Designing a minibinder for a YiiD C-terminal domain-containing protein

The starting design is a 91-residue minibinder that rests a helix and a strand against its target, a YiiD C-terminal domain-containing protein from Gammaproteobacteria. All structures and binding effects described here are computed predictions, not experimental findings.

Target sequence: MNTAATLQQTIHSRIPLSRAMGFTIVTLDDEHIHASAPLEPNLNIHGTAFAGSLYAVATLTAWALAYHWLERLPFATELVLGRADIRYRQPVQGELHCRLQPEAETRTRFLQAVEQQGRGQLTLAVGINEAAIWQGRLVALQREQPA

Starting binder: NSEAEEGAKSFLAFVIIAQVLAERFAALGGLDELKNTQAIAAALARNGLEDAWFILEKSETKDGDEKGEVSFKLSDESEEEYEMSVTFKQQ

This is the structural model for those sequences.
Amino acid sequence: MNTAATLQQTIHSRIPLSRAMGFTIVTLDDEHIHASAPLEPNLNIHGTAFAGSLYAVATLTAWALAYHWLERLPFATELVLGRADIRYRQPVQGELHCRLQPEAETRTRFLQAVEQQGRGQLTLAVGINEAAIWQGRLVALQREQPA
Amino acid sequence: NSEAEEGAKSFLAFVIIAQVLAERFAALGGLDELKNTQAIAAALARNGLEDAWFILEKSETKDGDEKGEVSFKLSDESEEEYEMSVTFKQQ
């Protein structure tokens, strides 16, 4: 099973809402993630995507990429979202698509901080169908002793 | 009370708040701190988050768009405080 499919299954298991909304990782590598969700389970009464679903898929997209980076560290970490901001510019009338491609330096600095200091902070921005933008701050913490 | 349960509850709270603000903005033609606070509280309670404590403040971006800023805790006794903002394009 490839890395994207394994991570998607982990998210669905830990966050049942993600399964209900149909959260799907379309592509994933160290530099980029593209996630999607179908419109149908995420419809509002106006025939466009629920604002909450747009937020949820964007948050999961950012979390997934950061989690993917952290999995390669030689110790367990805890990943927490401390702040999130979303700007809705226009409705989404089709499939939900979230894209995130941070600079490579962002990943390197984050992982170095976590590996060397046991703690790192990360700000990521997710584009949502060119209709909204999400920005959040995530914090990774090295866990004490193995779980 | 596990870390996974805490994360699931905070994620749900974020989603509910974003959804309520968007629905109320569409219905009212703008943000209203009192009415939106009442709607958020009701929605959180319906979803098992009745202990949550939150503050909603209305503001405006540099471009004149309306912005709702929310901070919340999953309970009054929780030390973990979460923050979010939601910005709507003004028409």

On the binder's first helix, Phe11 sits among the target's Ile15, Leu17, Ala56, Thr59 and Leu60, with binder Val15 close by. Binder Phe14 and Ala18 lie against target Tyr55, and binder Gln19 hydrogen-bonds to the backbone of target Ala51 and Gly52. The binder's third strand pairs with the target strand running from Gly82 to Tyr88. Binder Glu3, Asp65 and Glu83 form salt bridges with target Arg143, Arg87 and Arg83, respectively.

Each mutant carries substitutions in the binder and is compared with the parent, the best design up to that point.

Q: Is E23L+M84G predicted to disrupt the binder's association with the target?

A: Yes, association is disrupted, and the model cannot place the mutant reliably. In the parent, binder Glu23 only grazes target Phe50, and Met84 grazes target Tyr55, Ala84 and Asp85. Such light contacts explain little, though glycine may make the pairing strand too flexible.

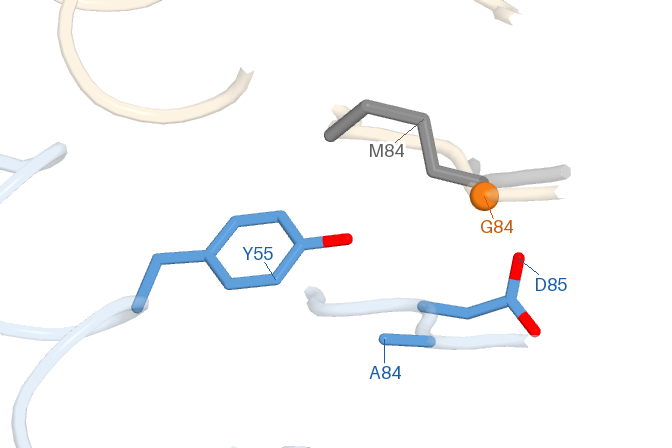
M84G beside target Tyr55, Ala84 and Asp85, with the old side chain in gray, the new in orange and target residues in blue. Dashes in these pictures mark polar contacts in a single prediction; the discussion ignores those that don't recur across predictions.

Q: Tighter or looser predicted binding after A18H+M84N?

A: Much looser, with no dependable docking position. Binder Ala18 fits against target Tyr55, where histidine may be too bulky. Asparagine also replaces the hydrophobic Met84 near that ring with a polar group less suited to a strand. Either could be responsible.

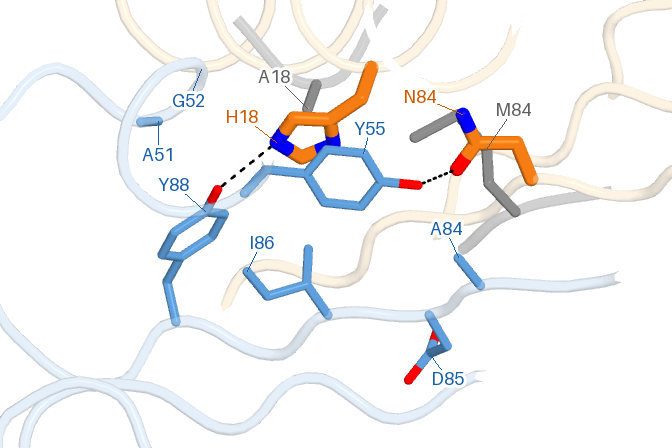
A18H+M84N with target Ala51, Gly52, Tyr55, Ala84, Asp85, Ile86 and Tyr88.

Q: In the computational model, does A18L+T87S tighten or loosen the complex?

A: It loosens the complex, leaving its arrangement uncertain. Leucine is another larger residue where binder Ala18 meets target Tyr55. Binder Thr87 pairs with the backbone of target Ile86 and Tyr88 and leans on Arg87; serine lacks its methyl group and favors strands less.

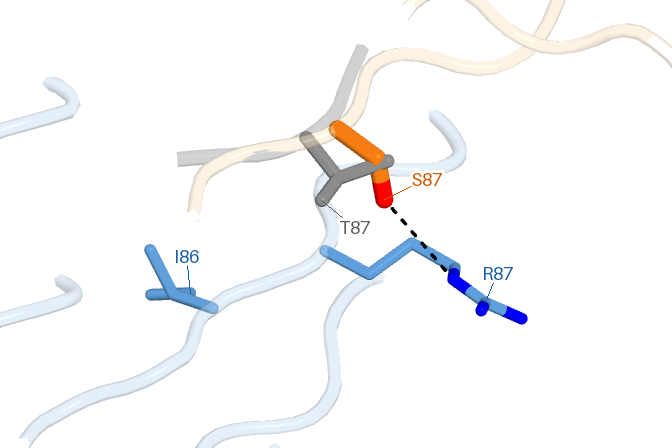
T87S beside target Ile86 and Arg87.

Q: Categorise S85T+T87I by its predicted effect: affinity-enhancing, affinity-reducing or affinity-neutral.

A: Affinity-neutral, so the parent stays. Binder Thr85 keeps serine's strand pairing and side-chain hydrogen bond to target Asp85, trading a bond involving the backbone for packing against that residue. Binder Ile87 reproduces threonine's contacts. Both new residues are beta-branched, a shape that suits strands.

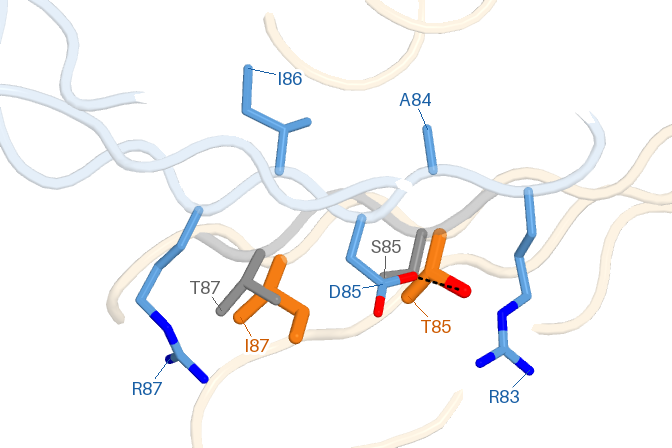
S85T+T87I along the target strand from Arg83 to Arg87.

Q: Is the modelled interaction likely to be reinforced by F11L+S85K?

A: No, it is likely badly undermined, and no convincing complex emerges. Leucine may underfill the largely hydrophobic pocket that binder Phe11 occupies. Lysine at 85 could attract target Asp85, but it gives up the short hydroxyl-bearing side chain that bonds there.

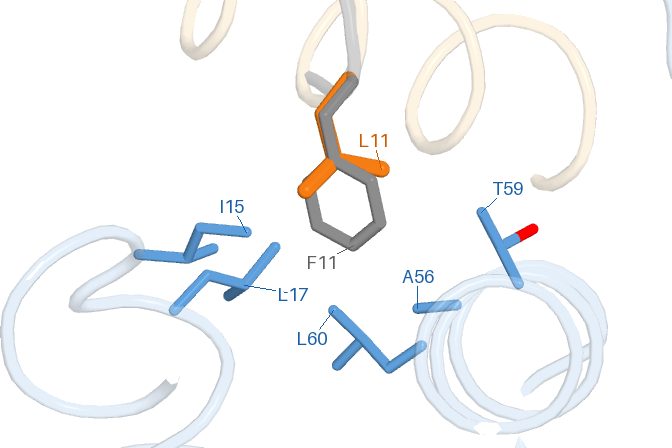
F11L laid onto the parent's pose, among target Ile15, Leu17, Ala56, Thr59 and Leu60.

Q: Is F14V+Q19I predicted to disrupt association?

A: Yes, severely, and the binder has no clear placement. Valine has less reach toward target Tyr55 than binder Phe14. Isoleucine cannot make the side-chain hydrogen bonds that link binder Gln19 to the backbone of target Ala51 and Gly52. Both changes plausibly weaken the helix's hold.

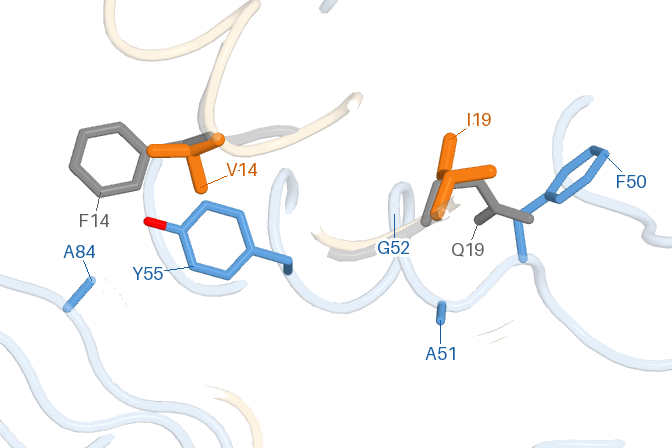
F14V+Q19I laid onto the parent's pose, with target Phe50, Ala51, Gly52, Tyr55 and Ala84.

Q: Tighter or looser binding expected after E3K+F11W?

A: Looser, without a trustworthy pose. Binder Glu3 lies near target Glu78 and forms a salt bridge with Arg143, so lysine would relieve one repulsion while creating another. Tryptophan may also overfill the pocket that holds binder Phe11.

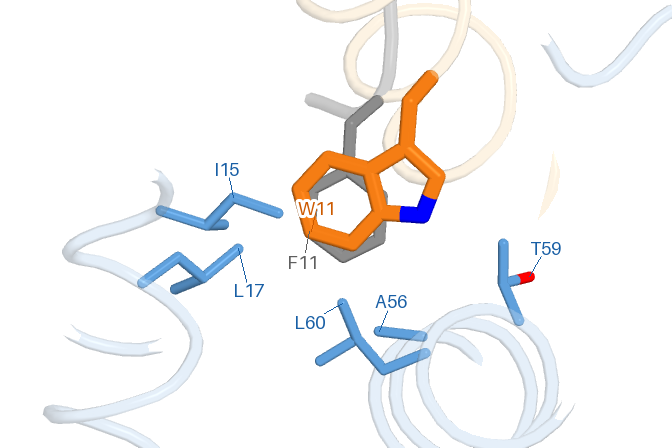
F11W among target Ile15, Leu17, Ala56, Thr59 and Leu60.

Q: In the model, does F14H+D65S tighten or loosen the complex?

A: It loosens the complex, and the docking becomes uncertain. Histidine offers target Tyr55 a smaller packing surface than binder Phe14 does, while serine lacks the charge that ties binder Asp65 to target Arg87. Their effects cannot be separated here.

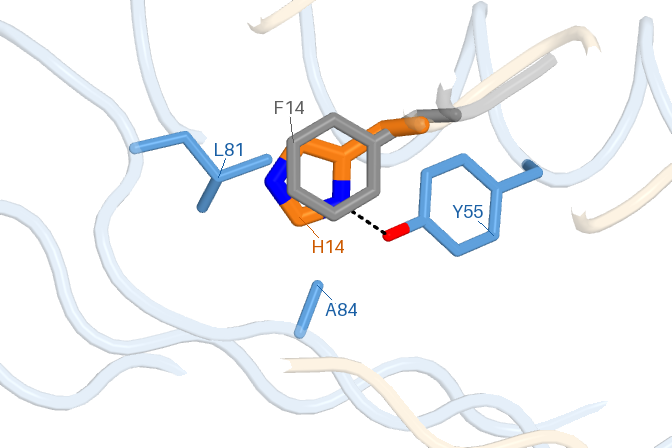
F14H beside target Tyr55, Leu81 and Ala84.

Q: Is S85T+K89P predicted to be affinity-enhancing, affinity-reducing or affinity-neutral?

A: Strongly affinity-enhancing, and this mutant becomes the parent. Binder Thr85 again adds packing on target Asp85. Just past the strand, binder Lys89 has a backbone hydrogen bond to target Tyr88, which proline exchanges for packing against target Arg89. Proline may stiffen the strand's exit and removes a positive charge near that arginine. The earlier neutral result with S85T points toward proline, although neither substitution is tested alone.

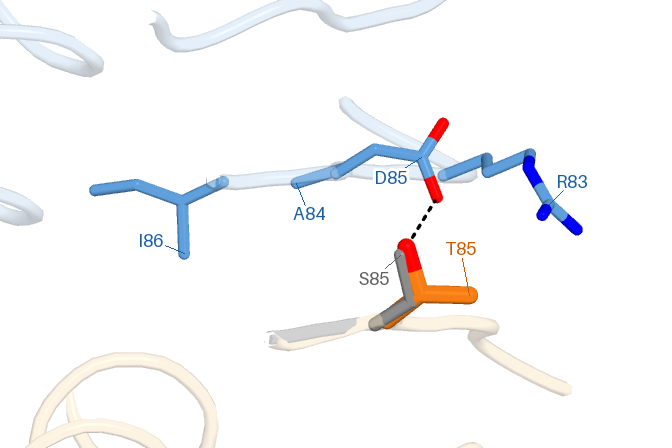
S85T beside target Arg83, Ala84, Asp85 and Ile86.

Q: Is K73Q+F88W likely to reinforce the computed interaction?

A: Yes, it is likely reinforced, and both substitutions are carried forward. Binder position 73, on the second strand, has no lasting target contact before or after. Binder Trp88 rests on target Tyr88 as phenylalanine does, and binder Pro89 now meets that tyrosine too. The broader ring may seat the strand's end better, though K73Q could contribute indirectly.

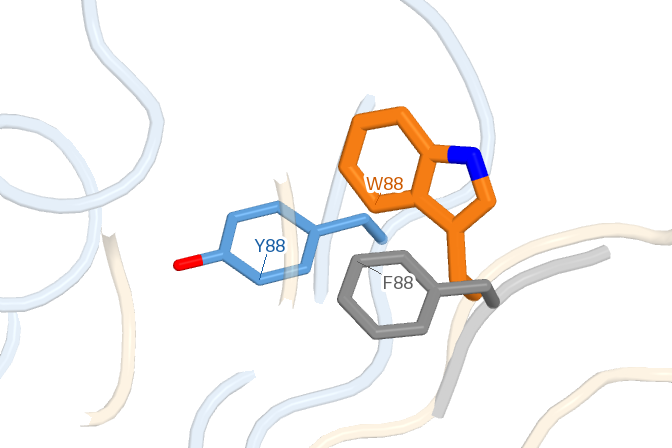
F88W against target Tyr88.

Q: Does F14Y+Y82S disrupt the predicted association?

A: Yes, severely. In this parent, binder Phe14 touches target Tyr55, Leu81 and Ala84, and tyrosine keeps those contacts. Binder position 82 only brushes target Leu81 and Gly82 either way, but neighboring binder Glu83 loses its backbone hydrogen bond to Gly82. The strand may fray without Tyr82, or the added hydroxyl at 14 may fit poorly.

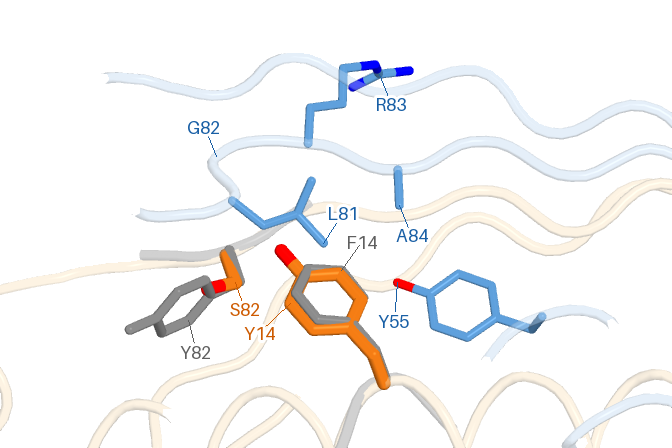
F14Y+Y82S with target Tyr55, Leu81, Gly82, Arg83 and Ala84.

Q: Tighter or looser modelled binding after L12K+T85L?

A: Much looser. Binder Leu85 still pairs with the target strand and lies against Asp85, but loses threonine's hydrogen bonding to that aspartate. Binder position 12 makes no steady target contact, though lysine there could unsettle the binder's own packing. The salt bridge from binder Glu3 to target Arg143 also disappears.

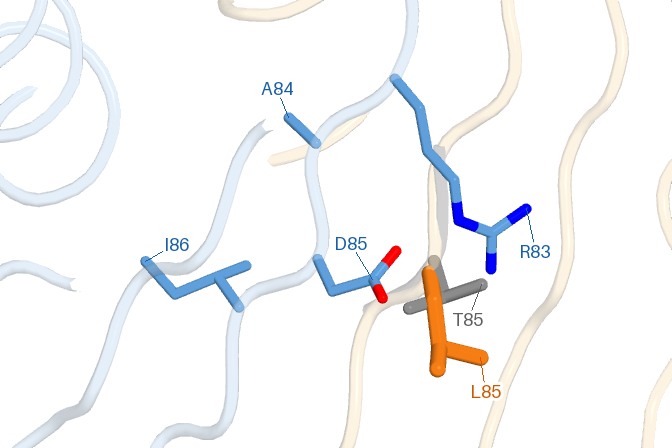
T85L beside target Arg83, Ala84, Asp85 and Ile86.

Q: In the model, does W88F+P89K tighten or loosen the complex?

A: It loosens the complex greatly. Both positions revert to their starting residues. Binder Phe88 still contacts target Tyr88, but Lys89 hardly reaches it and loses proline's packing on target Arg89. Since Thr85 and Gln73 remain, this supports the value of Trp88 and Pro89 as a pair.

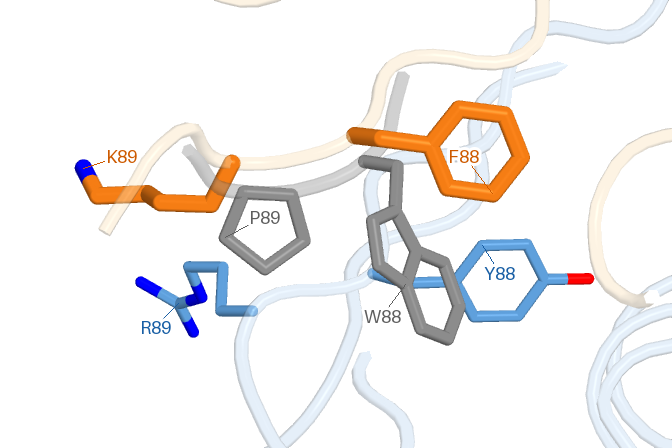
W88F+P89K beside target Tyr88 and Arg89.

Q: Categorise A22V+M84Q by its predicted effect on affinity.

A: Strongly affinity-reducing, with no reliable bound position. Binder Ala22 just skims target Ala51 and Tyr88, and valine is both bulkier and less comfortable in a helix. Binder Met84 lies against target Tyr55 in this parent, a hydrophobic contact that polar glutamine probably serves less well.

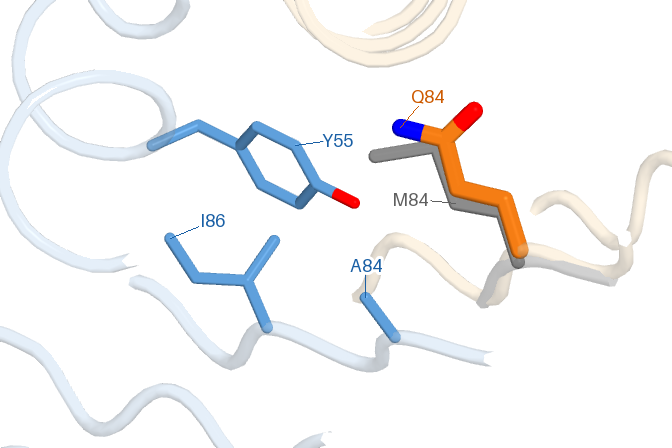
M84Q near target Tyr55, Ala84 and Ile86.

Q: Is the modelled interaction likely to be reinforced by A22F+W88M?

A: No, it is likely badly undermined. Binder Phe22 makes fuller contact with target Ala51 and Tyr88, and Met88 still reaches Tyr88. Yet binder Gln19 loses its hydrogen bonds to target Ala51 and Gly52, and binder Glu3 its salt bridge to Arg143. The bulk at 22 may wedge the helix away, while methionine gives up tryptophan's flat face.

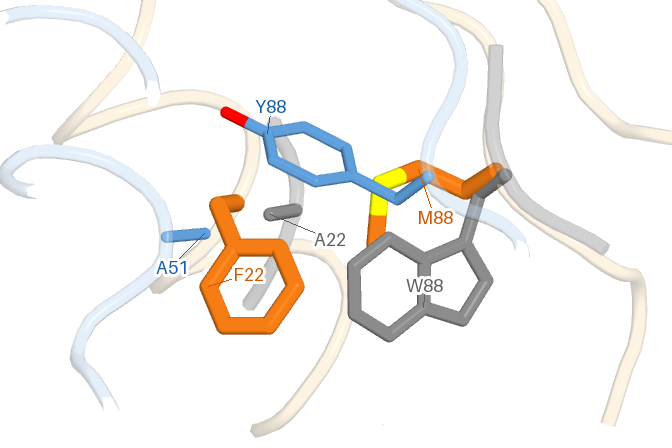
A22F+W88M beside target Ala51 and Tyr88.

Q: Is G7L+F14R predicted to disrupt association?

A: No, association is essentially unaffected, and the parent is kept. Binder Leu7 reaches target Ile15 and Trp63, where glycine has no steady contact. Binder Arg14 retains packing on target Tyr55 and Leu81, loses Ala84, and hydrogen-bonds to the backbone of Leu81 and Gly82. Binder Val15 shifts from target Tyr55 to Leu17. Gains and losses may cancel, but an aromatic ring at 14 appears not to be indispensable.

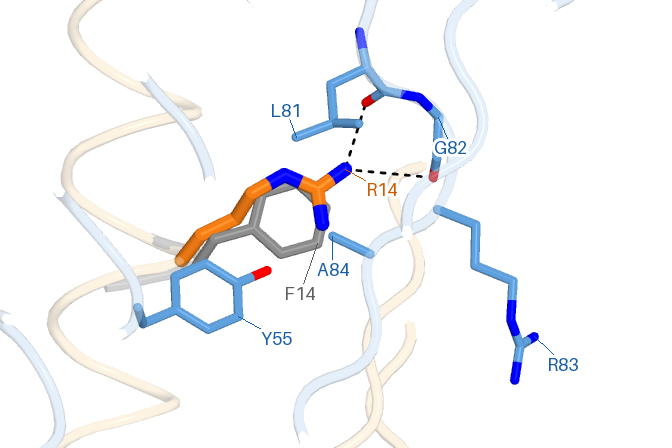
F14R with target Tyr55, Leu81, Gly82, Arg83 and Ala84.

Q: Tighter or looser predicted binding after N36A+E77D?

A: Tighter, and this mutant becomes the parent. Neither binder position, 36 in the second helix or 77 in a loop, has a persistent target contact before or after, so contacts do not explain the gain. Alanine favors helices and aspartate suits many turns, which might steady the binder's fold.

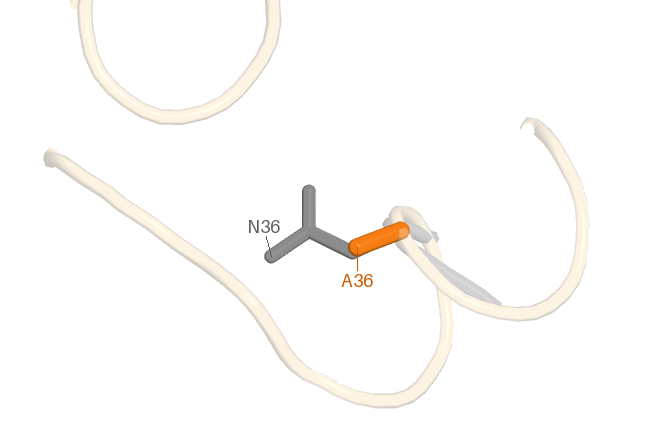
N36A, with no target residue close enough to be drawn.

Q: In the model, does E80K+P89A tighten or loosen the complex?

A: It loosens the complex greatly, and the binder docks differently. Binder Glu80, in a loop, lightly touches target Val80, while Pro89 rests on target Tyr88 and Arg89. Neither replacement keeps a steady contact. This fits a role for proline, although the charge reversal may share the blame.

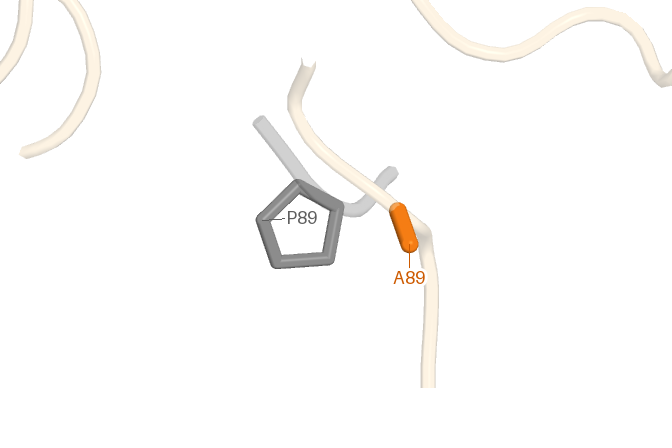
P89A, with the parent laid onto the mutant's pose and no target residue close enough to be drawn.

The best design overall is N36A+K73Q+E77D+S85T+F88W+K89P. It is predicted to bind far better than the starting design, with a confidently modelled interface.

Final binder: NSEAEEGAKSFLAFVIIAQVLAERFAALGGLDELKATQAIAAALARNGLEDAWFILEKSETKDGDEKGEVSFQLSDDSEEEYEMTVTWPQQ

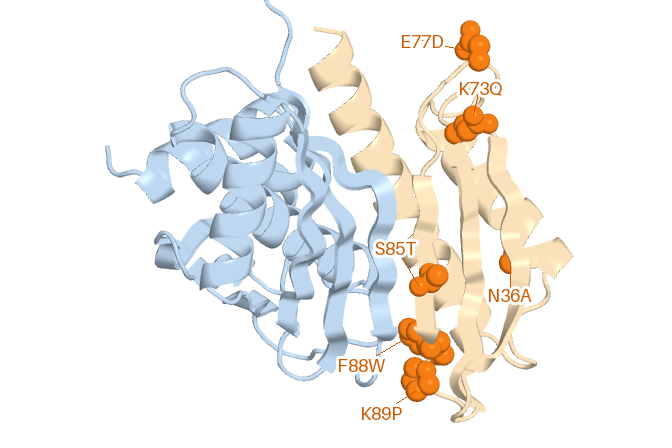
The whole final complex, with the target in pale blue, the binder in pale orange and side chains that differ from the start as orange spheres.

For this target, the predictions favor a binder strand paired along target residues 82 to 88, with a helix covering the adjacent hydrophobic surface. On the strand, they favor methionine at binder position 84 against target Tyr55, a small hydroxyl-bearing residue at 85 for target Asp85, and a beta-branched residue at 87. Binder Val86 packs against target Ile86 and Tyr88, and the clearest preference is for binder Trp88 and Pro89 together against target Tyr88 and Arg89.

On the helix, the favored design keeps Phe11 in the pocket by target Ile15, Leu17 and Leu60, small residues at 18 and 22, and Gln19 bonded to the backbone of target Ala51 and Gly52. Binder position 14 covers target Tyr55 with phenylalanine, though arginine is tolerated alongside Leu7. Acidic binder residues at 3, 65 and 83 complement the target's arginines.

The predictions argue against crowding binder positions 18 and 22, resizing Phe11, putting glycine or polar residues at 84, shrinking Tyr82, and losing the hydroxyl at 85 or the proline at 89. Because every mutant changes two residues, each of these single-position lessons remains an inference.